User: The target is a DUF2384 domain-containing protein from Pseudomonadota.

Target sequence: MPDSEHARAKETLLSKLGQMIEDGCGVRDDSELAGWLDTWLAEPLPELNGATPAQLLLAEGGQQQVEGLLERMRGGLPG

Starting minibinder: SREELKKRHKRYLKEKVKQVIALAKDLSKEEREEVYKELEEIVKEALKYLDKVVEEPSLKDALKFLRANFRLEMLKLVMLRRKKR

Backbone model:
């Protein structure tokens, strides 16, 4: 995937994650969050047969699937 | 309120734990014991960071809390995939 398309996808995911944490926990720090997101995107996931969320972003419809993975983190938090 | 948030999340954890345990009943004894051990670790971590986030919110603790929730959801999904085999 081109670097600019990857960067736009990350910006969308970062915004979603940041809003989720702010809504649920009342805190926000975009720079620390961006670092965490980079680490999470590179993590091989068993339900993806060892692929990473970053690799999934390369596929059509993959961004929406990765957004769905992020939503699972919400647990019982509001939003 | 902080107490209501705690109650809501503990209810969520109980429901997810029940779902994982139900899925684990179809596994071999050895696989089931591994799932229970991982489930116990995840729940301990989720409750620990829930308490920290409710008492004094910080991004570091919030991220650890969210990661525990994610691990629980991923454990459920792995269990569902094993069941299809």

Reply: All structures and binding effects discussed here are computed predictions, not experimental findings.

User: Do Y12W and L59Q together weaken or strengthen the binder's grip on the target?

Reply: They are predicted to strengthen it. In the binder's first helix, Trp12 lies against the target's Gly75 and Gly76, as tyrosine did. In the third helix, Gln59 keeps leucine's contacts with the target's Ile21 and Asp29, reaches Arg28 and Leu33, and uses its amide to hydrogen-bond to the Asp29 backbone. Either replacement could be responsible, and both are carried forward.

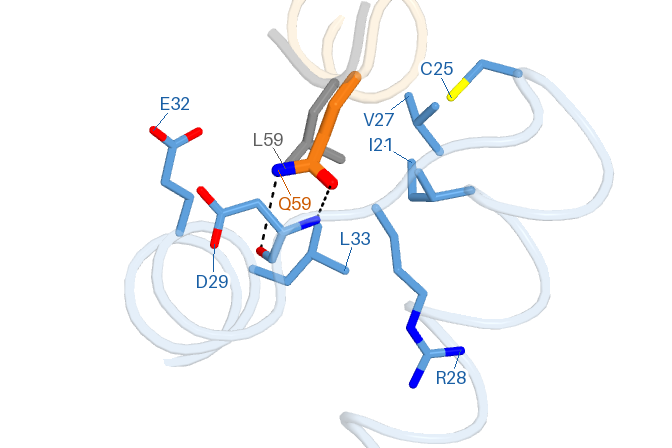
L59Q near the target's Ile21, Arg28, Asp29 and Leu33, with the old side chain gray, the new one orange and target residues blue. Only one of the repeated predictions is pictured each time, with dashes for its possible hydrogen bonds; a bond that most other predictions lack is treated as absent in the text.

User: Would the V78R variant bind better or worse than the best design so far?

Reply: Better, by prediction. Val78, in the binder's third helix, rested on the target's Pro46. Arginine instead lies along Glu47 and forms a salt bridge with it. That charge pairing probably outweighs the lost contacts, including one between binder Leu77 and target Arg72. Arg78 is kept.

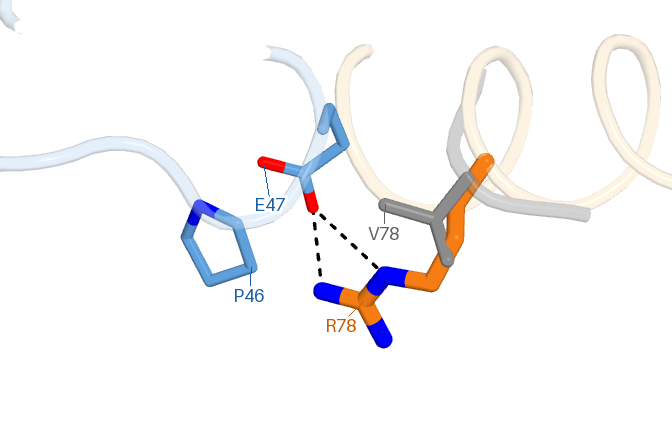
V78R beside the target's Pro46 and Glu47.

User: I'm deciding whether to order a variant with W12Y and R78V. How does it compare?

Reply: Predicted binding drops sharply. Tyr12 still covers the target's Gly75 and Gly76, with a smaller ring, while Val78 touches Pro46 and Glu47 but cannot form the salt bridge. The result fits the value of Arg78, though the two reversions cannot be separated here. Trp12 and Arg78 stay.

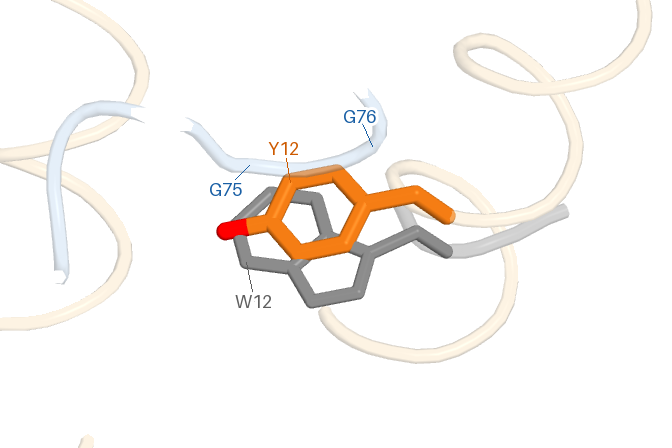
W12Y against the target's Gly75 and Gly76.

User: Describe the change in predicted affinity from Q59R.

Reply: Predicted affinity falls. Arginine gains salt bridges with the target's Asp29 and Glu32 and a hydrogen bond to the Ser31 backbone. However, it gives up glutamine's contacts with Ile21 and Arg28 and the bond to the Asp29 backbone. Exposed salt bridges may be poor compensation for that close fit, so Gln59 stays.

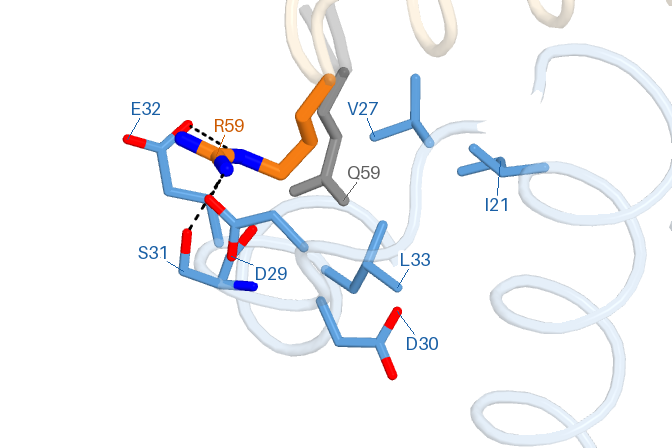
Q59R among the target's Ile21, Asp29, Ser31, Glu32 and Leu33.

User: Does W12S weaken or strengthen the grip?

Reply: It weakens the modelled grip. Serine only grazes the target's Gly75 and Leu77, and the binder's nearby Arg8 and His9 lose contacts with the same loop. Glycines leave their backbone open for a flat ring to lie on, and serine is probably too small to cover it. Trp12 remains.

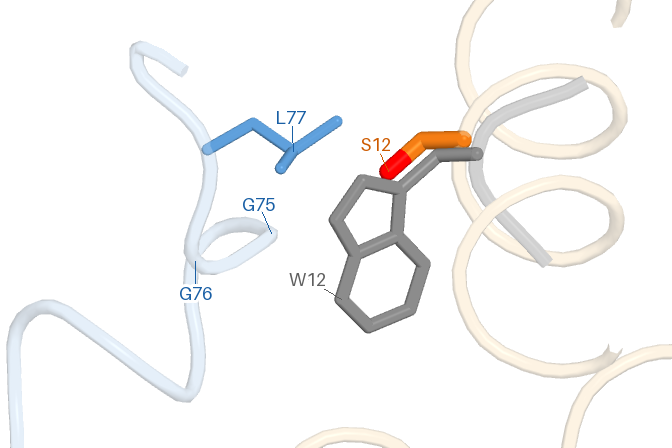
W12S near the target's Gly75, Gly76 and Leu77.

User: Would the R81P variant bind better or worse than the best design so far?

Reply: Neither; the prediction is about the same. Arg81, late in the binder's third helix, only brushes the target's Glu47, and proline makes no lasting contact. There seems to be little to lose this close to the helix end. The replacement is not adopted.

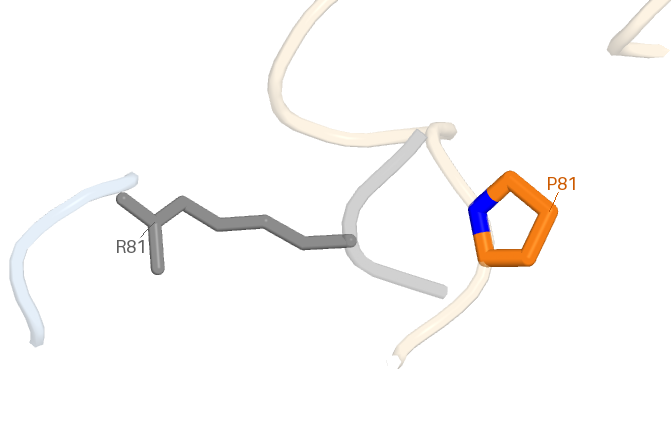
R81P, with the old binder laid onto the new pose and no target residue close enough to draw.

User: I'm considering the L75P variant. Does binding improve or drop?

Reply: It is predicted to drop steeply. Binder Leu75 hardly reaches the target's Glu47, whereas proline sits against both Pro46 and Glu47. Yet binder Met74 loses the target's Glu47 and Leu69, and binder Val53 loses Cys25. Proline cannot donate a backbone hydrogen bond, so this far inside the third helix it probably distorts the binding surface. Leu75 stays.

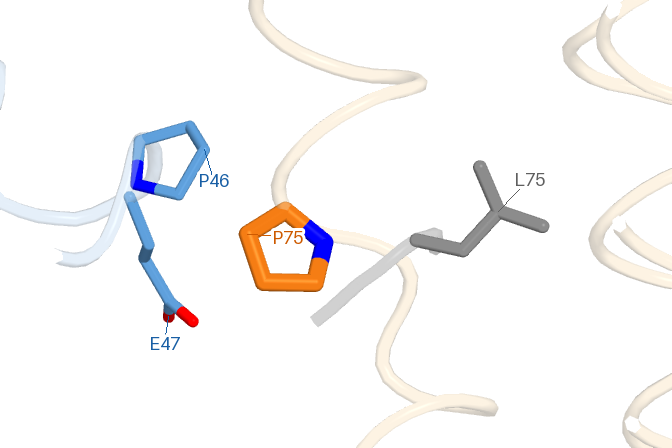
L75P by the target's Pro46 and Glu47, with the old binder laid onto the new pose.

User: What happens to predicted affinity with L63D?

Reply: It falls a long way. Leu63, in the binder's third helix, fits into a hydrophobic patch formed by the target's Leu17, Ile21, Leu33 and Trp36. With aspartate, no reliable bound arrangement emerges, so its contacts are unknown. Burying a negative charge among those side chains is likely very costly, and Leu63 is retained.

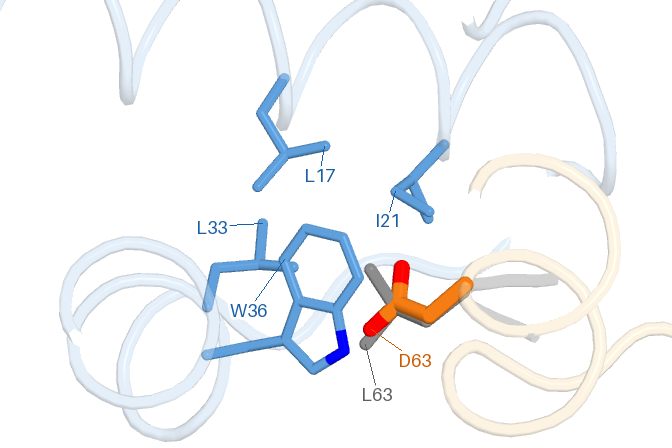
L63D laid onto the earlier design's pose, facing the target's Leu17, Ile21, Leu33 and Trp36.

User: Do L66V and F70P together weaken or strengthen the grip?

Reply: They are predicted to weaken it greatly. Binder Leu66 touches the target's Ile21 and Met73, and Phe70 nestles among Trp40, Leu45, Leu69 and Met73. The variant cannot be placed on the target with confidence. Valine shortens one hydrophobic side chain, while proline removes a ring and may kink the third helix. Their shares of the loss are unknown, and neither is kept.

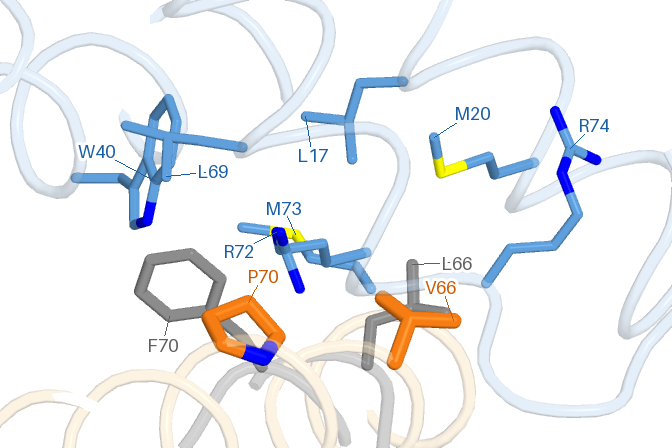
L66V and F70P laid onto the earlier design's pose, near the target's Met20, Trp40, Leu69 and Met73.

User: Would the L66Q variant bind better or worse than the best design so far?

Reply: Worse, according to the prediction. Glutamine still touches the target's Met73 but loses leucine's contact with Ile21. A polar amide seems a poor match for these nonpolar neighbours, so Leu66 stays.

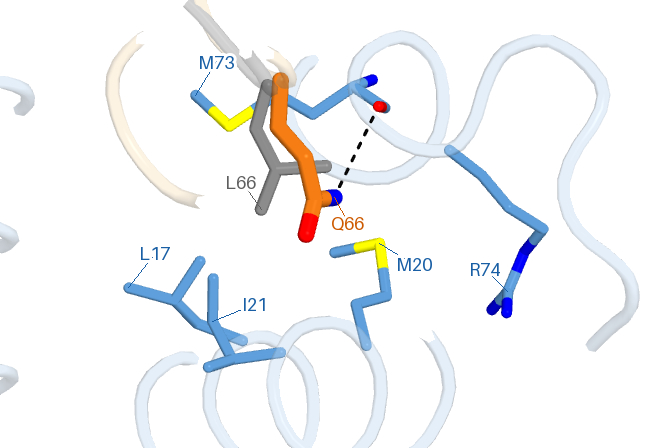
L66Q near the target's Met20, Ile21 and Met73.

User: I'm deciding whether to order W12K. Does it bind better or worse?

Reply: Worse; computed binding drops. Lysine merely skims the target's Gly75, where tryptophan covered both it and Gly76. The binder's His9 and Asn69 also lose hold of Gly75. Together with the serine result, this suggests that the loop needs a broad, flat surface that length alone cannot supply. Trp12 is retained.

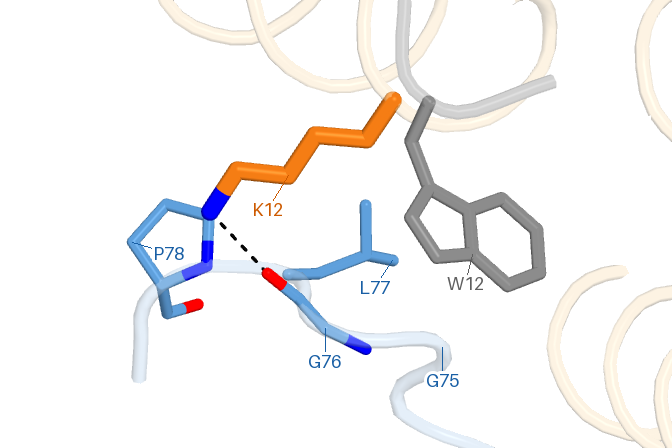
W12K beside the target's loop from Gly75 to Pro78.

User: Describe the change in predicted affinity from F70Y.

Reply: Predicted affinity falls. Tyrosine keeps the target's Leu69 and Met73 and hydrogen-bonds to Glu47, but loses phenylalanine's contacts with Trp40 and Leu45. Binder Arg78 also loses its salt bridge to Glu47. The added hydroxyl appears to draw the ring away from its hydrophobic site and compete for that glutamate. Phe70 stays.

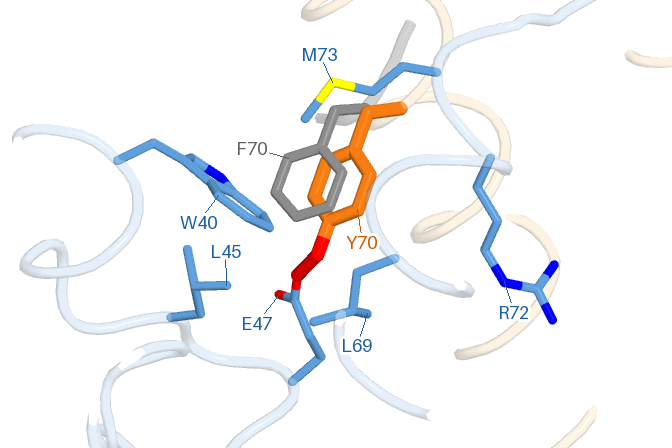
F70Y among the target's Trp40, Leu45, Glu47, Leu69 and Met73.

User: Do Q59D and N69K together weaken or strengthen the grip?

Reply: They weaken the predicted grip severely. Binder Gln59 hydrogen-bonds to the backbone of the target's Asp29, and binder Asn69, also in the third helix, does so to that of Met73. The variant yields no trustworthy docked structure. Aspartate may be repelled by Asp29 and Glu32, and lysine may be too long for asparagine's bond. Either or both could be responsible, and both are set aside.

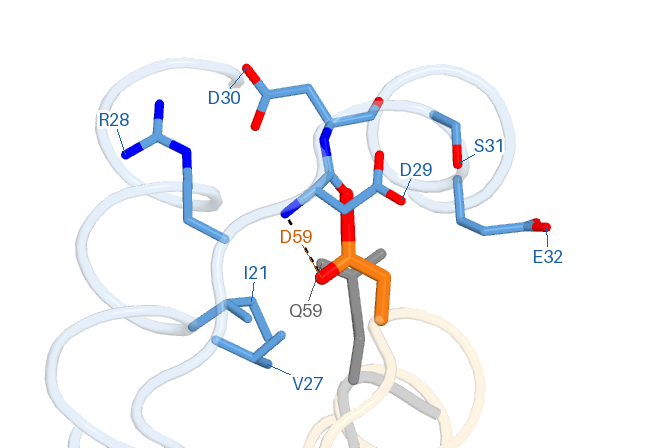
Q59D near the target's Ile21, Arg28, Asp29 and Glu32.

User: Would the R2H variant bind better or worse than the best design so far?

Reply: Better, in the prediction. Position 2 lies at the start of the binder's first helix, and neither arginine nor histidine makes sustained contact with the target. Binder His9 even loses a hydrogen bond to the backbone of the target's Gly76. The contacts do not explain the gain, but His2 is carried forward.

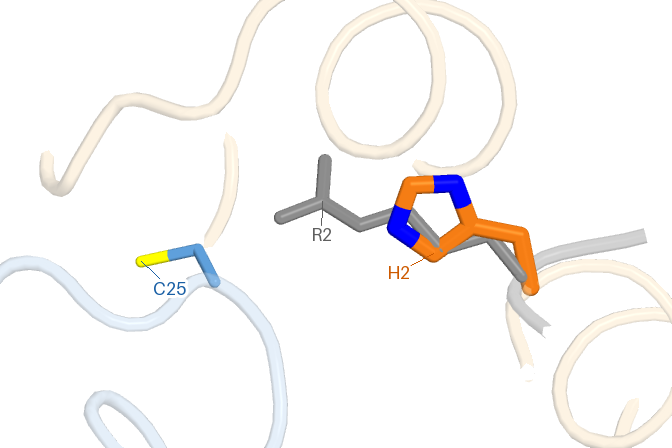
R2H, shown with the target's Cys25.

User: I'm weighing an order for L47R. Does binding improve or drop?

Reply: Neither; it is expected to be about the same. Position 47, in the binder's second helix, has no regular contact with the target as leucine or as arginine, which probably explains why the added charge matters little. Leu47 stays.

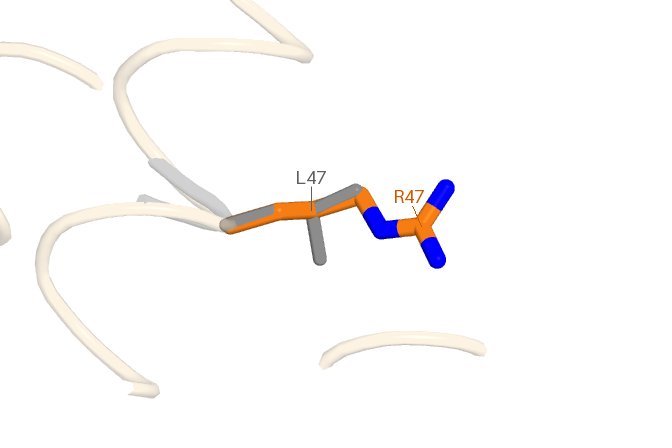
L47R, with no target residue near enough to draw.

User: How does predicted affinity change with L5F and S58T together?

Reply: It falls. In the binder's first helix, Phe5 rests on the target's Leu77 as leucine did. In the loop before the third helix, Thr58 grazes the target's Cys25 as serine did. Some contacts are even gained elsewhere, including binder Ala62 against target Ile21, so the contacts leave the decline unexplained. Neither replacement can be singled out, and neither is kept.

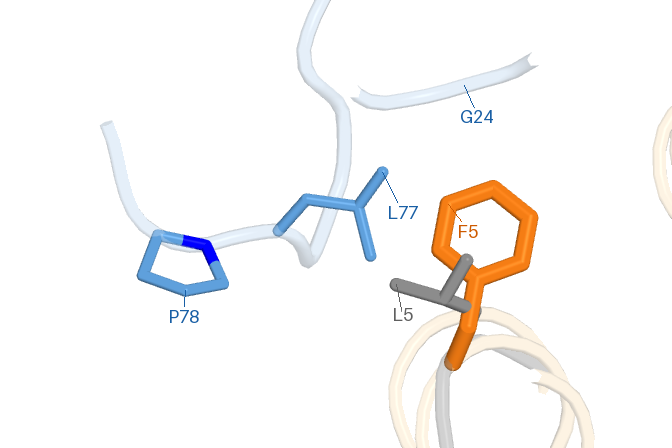
L5F near the target's Gly24, Leu77 and Pro78.

User: Does F65L weaken or strengthen the grip?

Reply: Neither; the modelled grip is essentially unchanged. Position 65, in the binder's third helix, leans on the target's Leu77 with either side chain. Binder His9 gains contacts with that loop, while the binder's own Leu77 loses the target's Glu47. A nonpolar side chain seems sufficient here, with or without a ring. Phe65 remains.

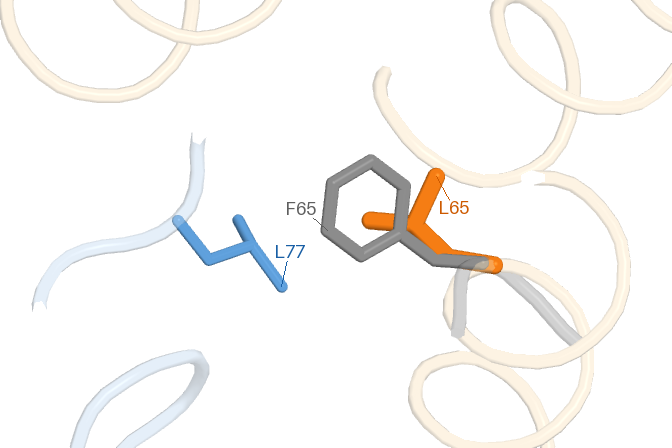
F65L against the target's Leu77.

User: With His2 now present, would L66Q bind better or worse than the best design so far?

Reply: It is predicted to bind far worse. Glutamine again keeps the target's Met73 and loses Ile21, and this time binder Leu77 also loses the target's Glu47. The penalty is larger than before, for unclear reasons, but both results suggest that position 66 should be hydrophobic. Leu66 stays.

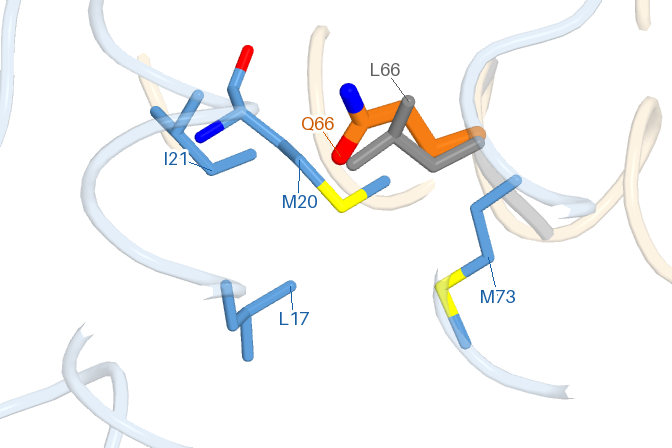
L66Q near the target's Leu17, Met20, Ile21 and Met73.

User: Which design is best overall, and what does this target want from a binder?

Reply: The best design carries R2H, Y12W, L59Q and V78R. It is predicted to bind far better than the starting design, with a confidently modelled interface.

Final sequence: SHEELKKRHKRWLKEKVKQVIALAKDLSKEEREEVYKELEEIVKEALKYLDKVVEEPSQKDALKFLRANFRLEMLKLRMLRRKKR

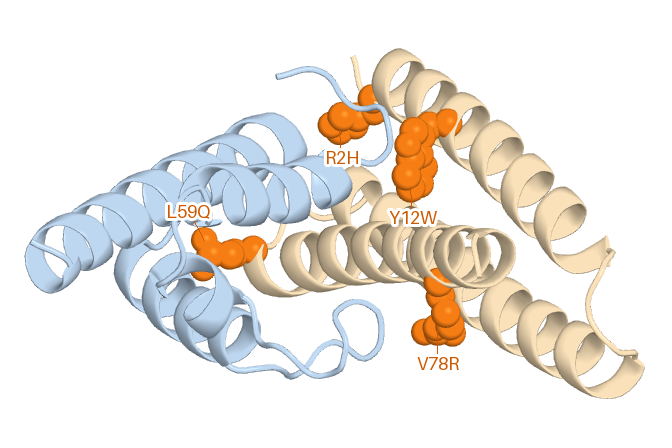
The whole final complex, with the target pale blue, the binder pale orange and side chains that differ from the start as orange spheres.

The predictions favor an unbroken third helix with a hydrophobic centre: binder Leu63 against the target's Ile21, Leu33 and Trp36, Leu66 against Ile21 and Met73, and Phe70 among Trp40, Leu45, Leu69 and Met73. Binder position 65 accepts phenylalanine or leucine.

Around that centre, they favor a broad aromatic side chain at binder position 12 over the target's Gly75 and Gly76, glutamine at 59 bonding to the Asp29 backbone, and arginine at 78 pairing with Glu47. Binder Asn69, Arg67 and Glu73 add polar links to the target's Met73 backbone, Glu43 and Arg72, respectively, though none is tested alone. His2 is favored without a clear structural reason.

They disfavor charged or polar groups in the hydrophobic centre, even a hydroxyl on Phe70, as well as serine or lysine at 12 and proline inside the third helix, although it is tolerated near the end at 81. As Arg59 and Tyr70 suggest, a new salt bridge or hydrogen bond may not pay when it comes at the cost of existing packing.